Biochemist: The target is a DUF1618 domain-containing protein from the grass Aegilops tauschii, possibly just one domain of it.

Target sequence: EFRRTAPKIVATDAHLVLLCVPIHPNSTTGASDWDYFVYSPRAQRLDLLPNPDPIWLDDPATALISRQDGACYVVAALGNGNSLYDGNALIRCEFHLHLYRSSSNSKAWISKRLSLNKFKRDKLIPLPAAVERLYHETGKTITIGGEHGTVAWVDLWRGIFFCDVLKKRPRLGDVPLPVPARSNWIASSEMVTPAISGT

Starting 79-residue minibinder: MSKEERLKKIEKVKKEVEKATKPEDERLLKKYKEKGLDTDDIGIDEIILIIKYVAAGATKEQIIEAWKNYAELELERLD

Backbone model:
């Protein structure tokens, strides 16, 4: 039997909808495959995006950005990269920005490595020891938009990353949460480090 | 089946469903406008239903009937 096989709305912006559809959710031997669609009800147009493989898209960290009044769009996803620790202290974290531009001639996903200036989060707002394994876990993504396609990736426990994803050299900004919000992490400090499936 | 073939199948079914369900779609559109609801949602619900049933191997006729049933239930809900 198919597990939960219904299409899921991953993101919206203006009148566009990004949908995720599992292709073979019951396979025990292969990676799960997903089709991503962008639908425009105004244009009556359904686009099937090229396979992001080997990129693994984190649905909660995926944004849709409508451009030119819906004539085209960008899909922008924040992904995890390698992190470096010294003991339990996070020294360096890497993030990837995965982009698909509907107007691009290549019709291909592009990935850009992003690094954070990253002892700032630890130095300003100490993380619980168990949480240091999870340097940013996006629970909600917000398309702010504008000329440069600003996206915010919200980790309710750690803070907000934001990025102007349409700039030639996008940079990741970090707005950490205040210490009292992070001290509520004690009850959930036993979180397991996520598996990283890159490449 | 390739991604292009899946997309073409969905697009073909969508056109046939919309042709066969035009009266129901027009009734839904009118009701949504009367209630101040977002009419884009009709098309989004339809495409989601079509994608779901095509993936499940449903025939065009089954999908047409499913959408007609959805439309009748939605019209009842809004009355």
């Amino acid at each position: 039997e198919f597990r939960r096989t219904a299409p899921k709305i991953v993101a919206t912006d203006a009148h566009l909808v990004l949908l995720c559809v599992p292709i073979h959710p019951n396979s025990t031997t292969g990676a799960s495959d997903w089709d991503y669609f962008v639908y425009s009800p105004r244009a009556q147009r359904l686009d099937l995006l090229p396979n992001p493989d080997p990129i693994w898209l984190d649905d909660p960290a995926t944004a849709l950005i409508s451009r030119q009044d819906g004539a085209c769009y960008v899909v922008a996803a924040l992904g995890n990269g390698n992190s470096l620790y010294d003991g339990n202290a996070l020294i360096r974290c890497e993030f990837h920005l995965h982009l698909y531009r509907s107007s691009s001639n290549s019709k291909a996903w592009i990935s850009k490595r992003l690094s954070l200036n990253k002892f700032k989060r630890d130095k300003l707002i100490p993380l619980p020891a168990a949480v240091e394994r999870l340097y940013h876990e996006t629970g909600k993504t917000i398309t702010i938009g504008g000329e440069h396609g600003t996206v915010a990736w919200v980790d309710l426990w750690r803070g907000i990353f934001f990025c102007d994803v349409l700039k030639k050299r996008p940079r990741l900004g970090d707005v950490p949460l205040p210490v009292p919000a992070r001290s509520n992490w004690i009850a959930s400090s036993e979180m397991v480090t996520p598996a990283i499936s890159g490449t | 089946m390739s991604k292009e073939e899946r997309l073409k199948k969905i697009e073909k079914v969508k056109k046939e469903v919309e042709k066969a369900t035009k009266p129901e779609d027009e009734r839904l559109l009118k009701k949504y406008k009367e209630k101040g609801l977002d009419t884009d949602d009709i098309g989004i619900d339809e495409i989601i239903l079509i994608i779901k049933y095509v993936a499940a191997g449903a025939t065009k006729e089954q999908i047409i009937e499913a959408w007609k049933n959805y439309a009748e239930l939605e019209l009842e809900r809004l009355d």

Where do they meet?

Structural biologist: The binder's first two helices lie across target strands bearing Val17, Leu19, Val21, Phe37, Tyr39 and Leu46, with Asp35, Arg42 and several loop prolines around them. All structures and outcomes here are computed rather than measured, and may be mistaken.

Biochemist: The best design so far is our baseline. How would binding shift with arginine in place of the binder's Lys52, which rests against target Pro7 from helix 2?

Structural biologist: It would likely weaken sharply, with no reliable pose predicted. Both residues are positive, so perhaps the broad guanidinium group suits this loop poorly.

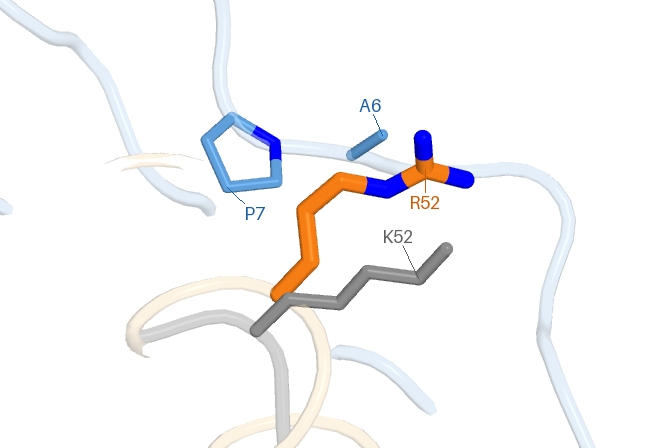
Arginine in place of Lys52 near target Ala6 and Pro7, with the old side chain gray, the new one orange and target residues blue. In every panel, a dashed line is a polar contact in that particular model; the text goes by what most predictions agree on, which may be fewer bonds.

Biochemist: Ile51 sits against the target's Val21, Phe37 and Leu46. Can a candidate with lysine there out-bind the baseline?

Structural biologist: No, it is predicted to fall far short, without a dependable pose. Burying a charge among those nonpolar side chains is probably too costly.

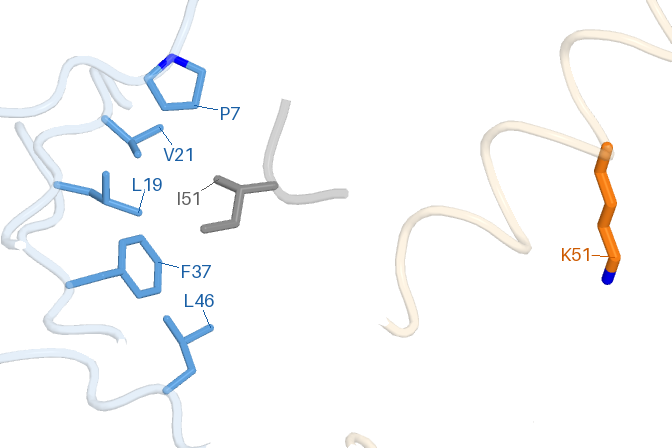
Lysine in place of Ile51, laid onto the earlier pose, by target Val21, Phe37 and Leu46.

Biochemist: In helix 1, Lys3 forms a salt bridge with target Asp35 and touches Leu48, Pro50 and Asn51. Does glutamate in its place tend to improve or spoil binding?

Structural biologist: It is predicted to spoil it badly, and no convincing complex emerges. The swap presumably turns attraction to Asp35 into repulsion.

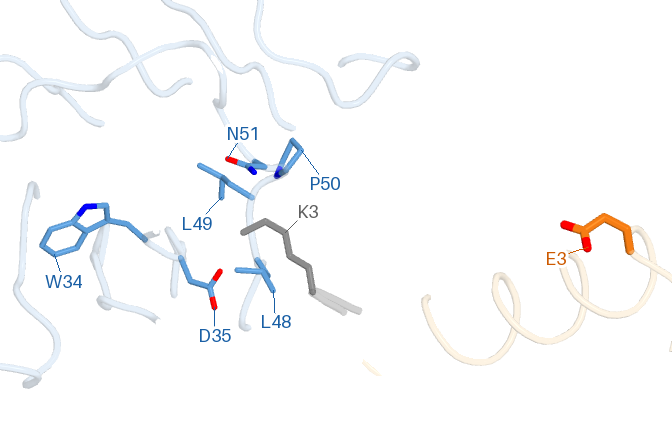
Glutamate in place of Lys3, laid onto the earlier pose, near target Asp35 and Leu48.

Biochemist: How would binding change with glutamine in place of Lys52, beside target Pro7?

Structural biologist: It would probably strengthen, and this becomes the baseline. Glutamine touches the target's Phe2, Ala6 and Pro7 and hydrogen-bonds to the Phe2 backbone. A neutral amide may settle more comfortably against this stretch.

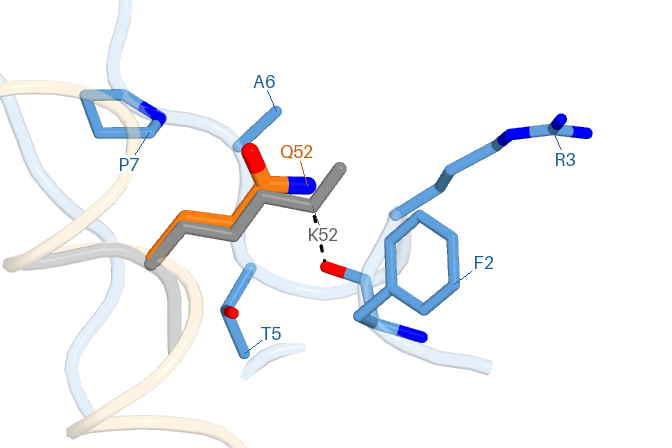
Glutamine in place of Lys52, with target Phe2, Ala6 and Pro7.

Biochemist: In helix 2, Asp40 hydrogen-bonds to target His15, touches Pro41 and forms a salt bridge with Arg42, while Ile47 lies against Tyr39 and Leu46. Can glutamate in place of both beat the baseline?

Structural biologist: No, the prediction is far worse, with no trustworthy pose. Extra length could disturb the polar contacts at 40, or charge could disrupt packing at 47; this candidate cannot separate them.

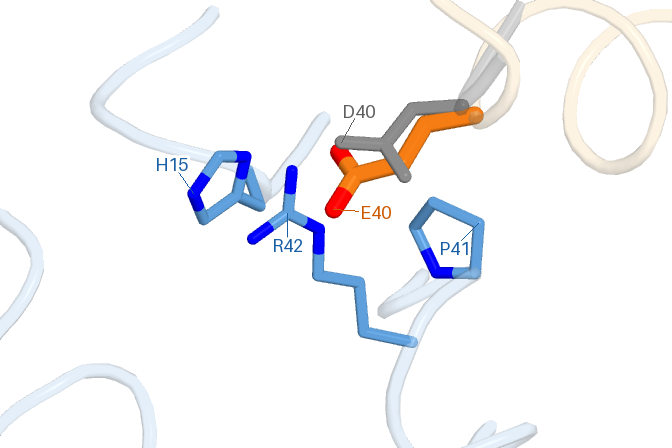
Glutamate in place of Asp40, laid onto the earlier pose, by target His15, Pro41 and Arg42.

Biochemist: Take lysine in place of that same Asp40, plus tyrosine in place of Gly43, which only grazes target Tyr39 and Pro41. Does the pair improve or spoil binding?

Structural biologist: It is expected to spoil it severely, leaving the pose uncertain. Lysine may repel target Arg42, and tyrosine may crowd its neighbours, but neither can be singled out.

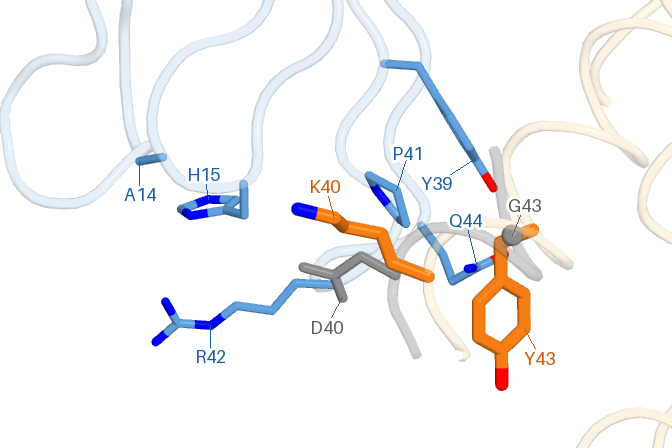
Lysine in place of Asp40 and tyrosine in place of Gly43, near target His15, Tyr39, Pro41 and Arg42.

Biochemist: Arg6 forms a salt bridge with target Asp35, and Gln52 reaches Phe2, Ala6 and Pro7. How would binding shift with tyrosine in place of Arg6 and asparagine in place of Gln52?

Structural biologist: It would likely weaken greatly, and no reliable pose appears. Tyrosine cannot form the salt bridge, and asparagine may be too short to reach the target backbone. Either or both could matter.

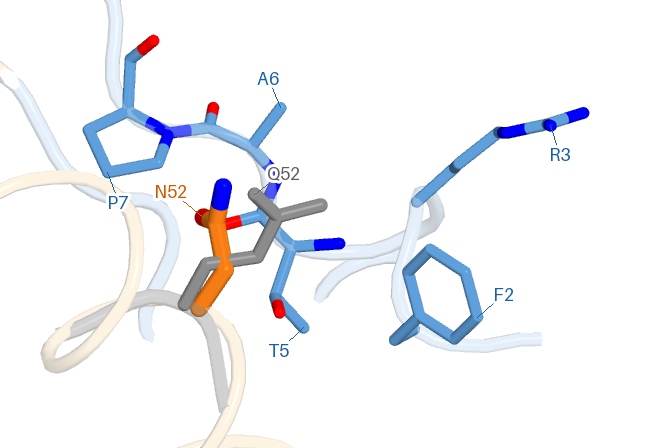
Asparagine in place of Gln52, laid onto the earlier pose, near target Phe2, Ala6 and Pro7.

Biochemist: Can valine in place of Ile47, against target Tyr39 and Leu46, out-bind the baseline?

Structural biologist: No, it is predicted to fall short. Valine keeps Tyr39 but loses Leu46, although the binder's Ile44 now touches Tyr39 too. Being one carbon smaller probably leaves a gap.

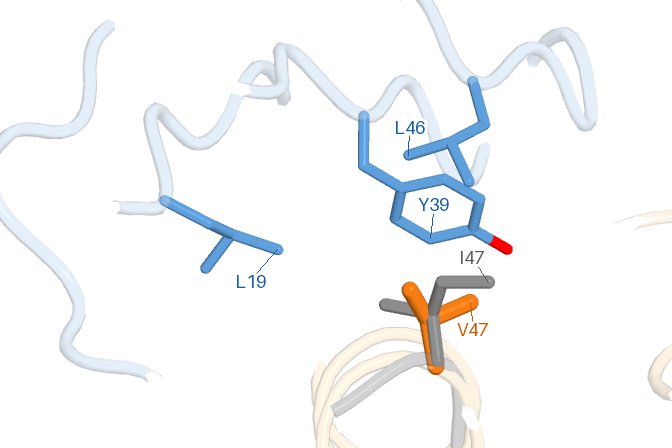
Valine in place of Ile47, with target Leu19, Tyr39 and Leu46.

Biochemist: And does leucine in place of Ile47, facing those same partners, help or harm?

Structural biologist: It is predicted to do great harm. Leucine keeps both partners and binder Ile44 gains Tyr39, but the binder's Ile48, Ile51 and Gln52 lose target Ile9, Pro7 and Ala6, respectively. Different branching may shift how the helix sits.

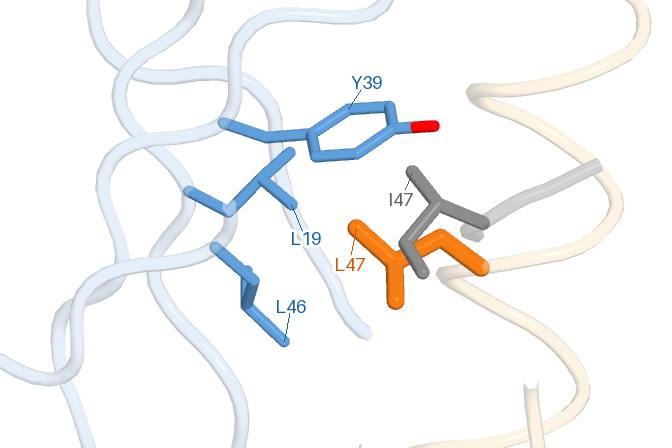
Leucine in place of Ile47, with target Leu19, Tyr39 and Leu46.

Biochemist: The binder's Ile48 nestles against target Pro7, Ile9 and Leu19. What would phenylalanine in its place do to binding?

Structural biologist: It would likely weaken it drastically, with no credible pose. The ring is suitably nonpolar but may be the wrong size or shape.

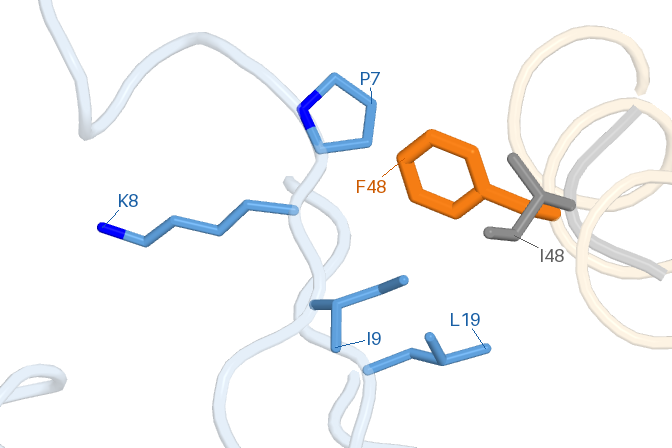
Phenylalanine in place of Ile48, near target Pro7, Ile9 and Leu19.

Biochemist: Can arginine in place of Lys3, by target Asp35, Leu48, Pro50 and Asn51, outdo the baseline?

Structural biologist: Yes, it is predicted to, and it is carried forward. Arginine gives up Pro50 but keeps the other contacts, including the salt bridge, and hydrogen-bonds to the backbone of target Leu49. Its guanidinium probably helps by supplying both charge and extra donors.

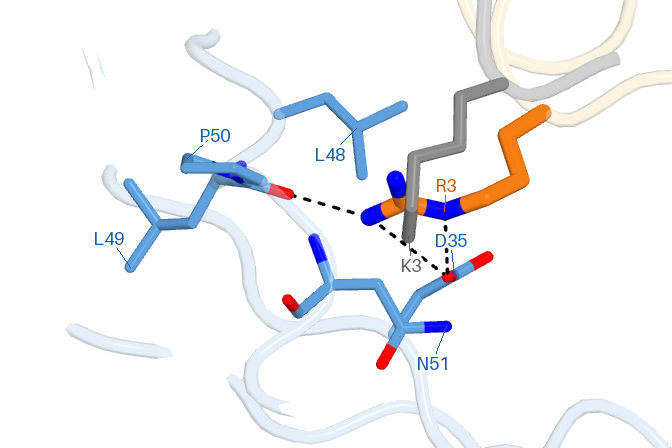
Arginine in place of Lys3, with target Asp35, Leu48, Leu49 and Asn51.

Biochemist: Does tryptophan in place of Asp40, the partner of target His15, Pro41 and Arg42, improve or spoil binding?

Structural biologist: It is expected to spoil it badly. Tryptophan touches the target's Thr12, His15, Val17 and Pro41 and hydrogen-bonds to the His15 backbone, but the Arg42 salt bridge is gone. Added surface apparently cannot replace that charge pairing.

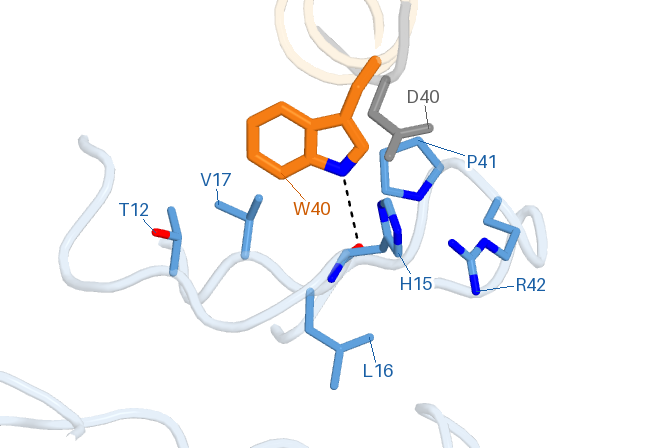
Tryptophan in place of Asp40, with target Thr12, His15, Val17, Pro41 and Arg42.

Biochemist: How would binding shift with threonine in place of Ile48, against target Pro7, Ile9 and Leu19?

Structural biologist: It would probably weaken a great deal, and the pose is uncertain. Threonine is smaller and polar; taken with phenylalanine, this suggests the spot needs both nonpolar character and a close fit.

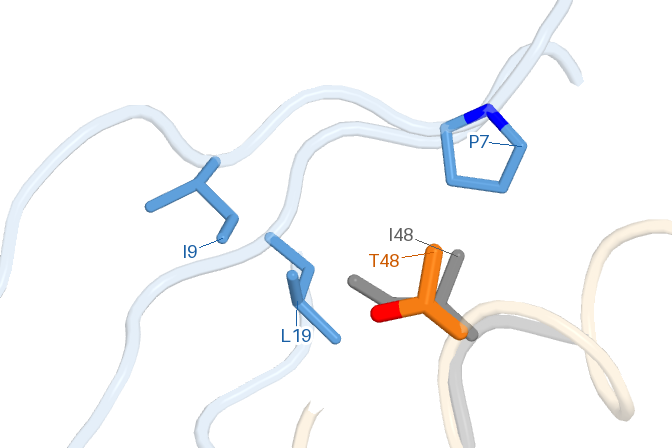
Threonine in place of Ile48, near target Pro7, Ile9 and Leu19.

Biochemist: Glu11 in helix 1 only brushes target Leu46. Can lysine in its place out-bind the baseline?

Structural biologist: Yes, by prediction it can, and it joins the baseline. Lysine also just brushes Leu46, so the contacts don't explain the gain.

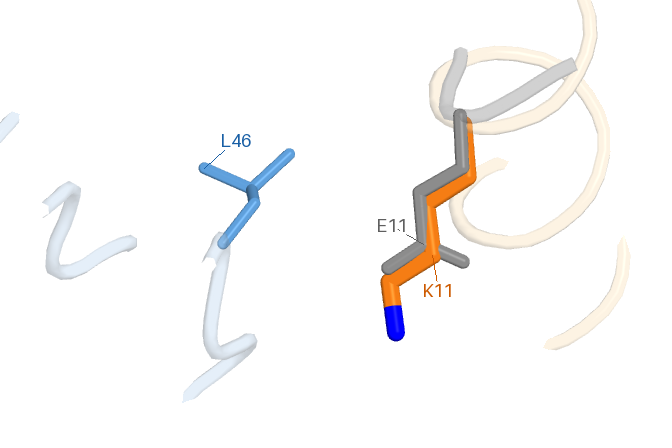
Lysine in place of Glu11, near target Leu46.

Biochemist: Gly43 grazes target Tyr39 and Pro41, while Gln52 now touches Ala6 and Pro7. Do leucine in place of Gly43 and tryptophan in place of Gln52 together improve or spoil binding?

Structural biologist: They are predicted to improve it, and both stay. Leucine meets Pro41, tryptophan lies on Ala6 and Pro7, and the binder's Ile44 and Ile51 gain target Tyr39 and Phe37, respectively. Fuller nonpolar packing may be responsible, though neither swap can be credited alone.

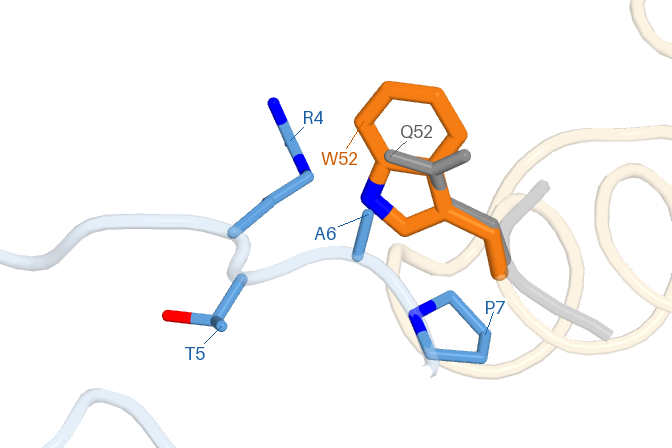
Tryptophan in place of Gln52, with target Ala6 and Pro7.

Biochemist: Thr39 in the binder's helix 2 has no lasting target contact. How would binding shift with glutamine in its place?

Structural biologist: It would probably not shift, so threonine stays. Glutamine finds no steady partner either, which likely explains the indifference.

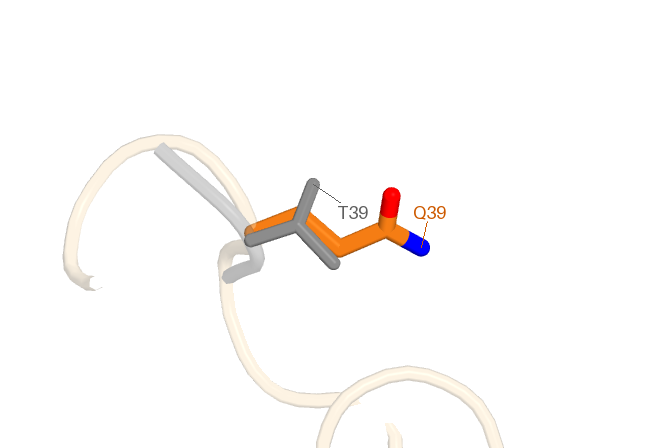
Glutamine in place of Thr39, with no target residue close enough to draw.

Biochemist: Can glutamate in place of Ile47, this time alone against target Tyr39 and Leu46, beat the baseline?

Structural biologist: No, it is predicted to fall far short. Both contacts persist and binder Arg6 gains target Ile23, but the binder's Leu7 loses Phe37, Lys14 loses its packing on Tyr39, and Asp40 loses its hydrogen bond to His15. A carboxylate in this nonpolar patch probably unsettles both helices.

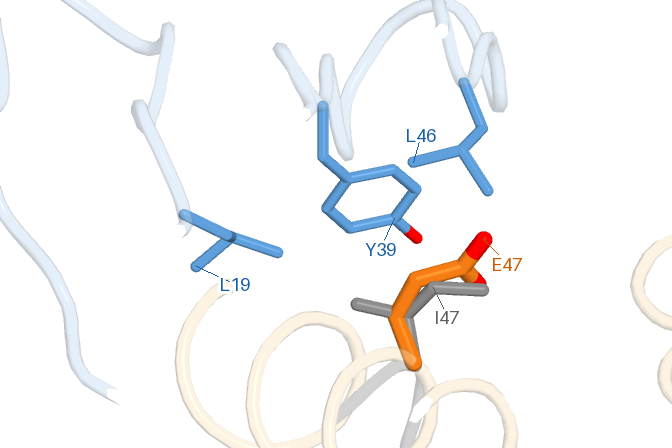
Glutamate in place of Ile47, with target Leu19, Tyr39 and Leu46.

Biochemist: Ile44 touches target Val17, Tyr39 and Pro41. Does valine in its place improve or spoil binding?

Structural biologist: It seems to do neither in the predictions, so isoleucine stays. Valine keeps Val17 and Tyr39 but loses Pro41, while the binder's Tyr53 and Ala58 reach target Phe2. Those changes may offset each other.

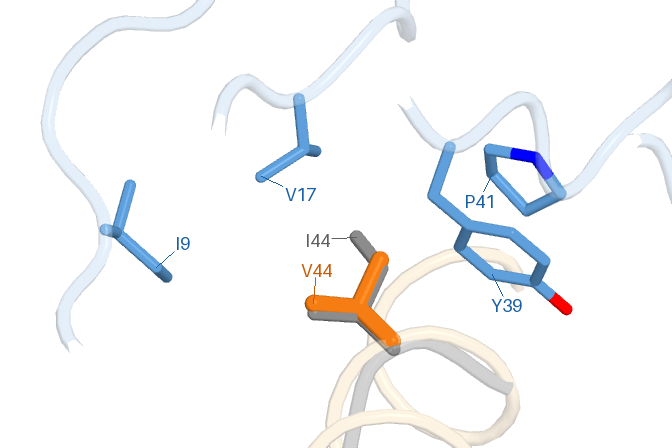
Valine in place of Ile44, with target Val17, Tyr39 and Pro41.

Biochemist: Which design comes out best?

Structural biologist: The one with Arg3, Lys11, Leu43 and Trp52. It is predicted to bind far better than the start, with a confidently modelled interface.

Final sequence: MSREERLKKIKKVKKEVEKATKPEDERLLKKYKEKGLDTDDILIDEIILIIWYVAAGATKEQIIEAWKNYAELELERLD

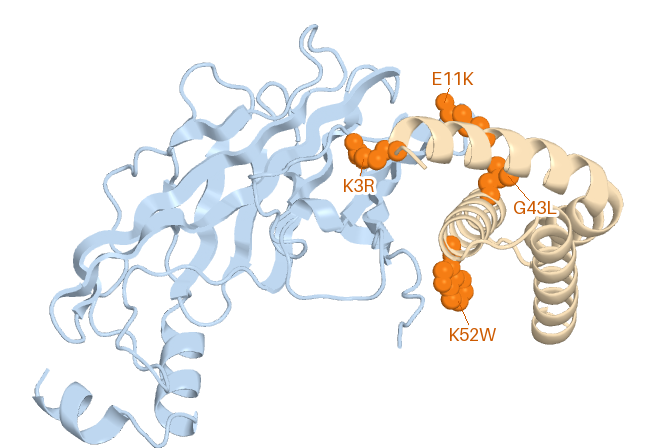
The final complex, with the target pale blue, the binder pale orange and side chains that differ from the start as orange spheres.

Biochemist: So what does this target want from a binder?

Structural biologist: The predictions favor a closely fitted nonpolar centre, with the binder's Ile47, Ile48 and Ile51 covering the target's strands and Pro7. Position 44 accepts isoleucine or valine. From helix 1, Leu7 and Ile10 cover target Phe37, and Lys14 reaches Tyr39 and Gln44, though none of these is varied.

Around that centre they favor complementary charges: binder Arg3, alongside Arg6, facing target Asp35, and binder Asp40 facing His15 and Arg42. Lysine is preferred to glutamate at 11, for unclear reasons. Position 52 does well with neutral glutamine, or with tryptophan accompanied by Leu43.

They disfavor charge at 47 or 51, glutamate at 3, arginine at 52 and giving up Asp40. They also disfavor changing the size or branching of Ile47 or Ile48, even when the replacement is nonpolar.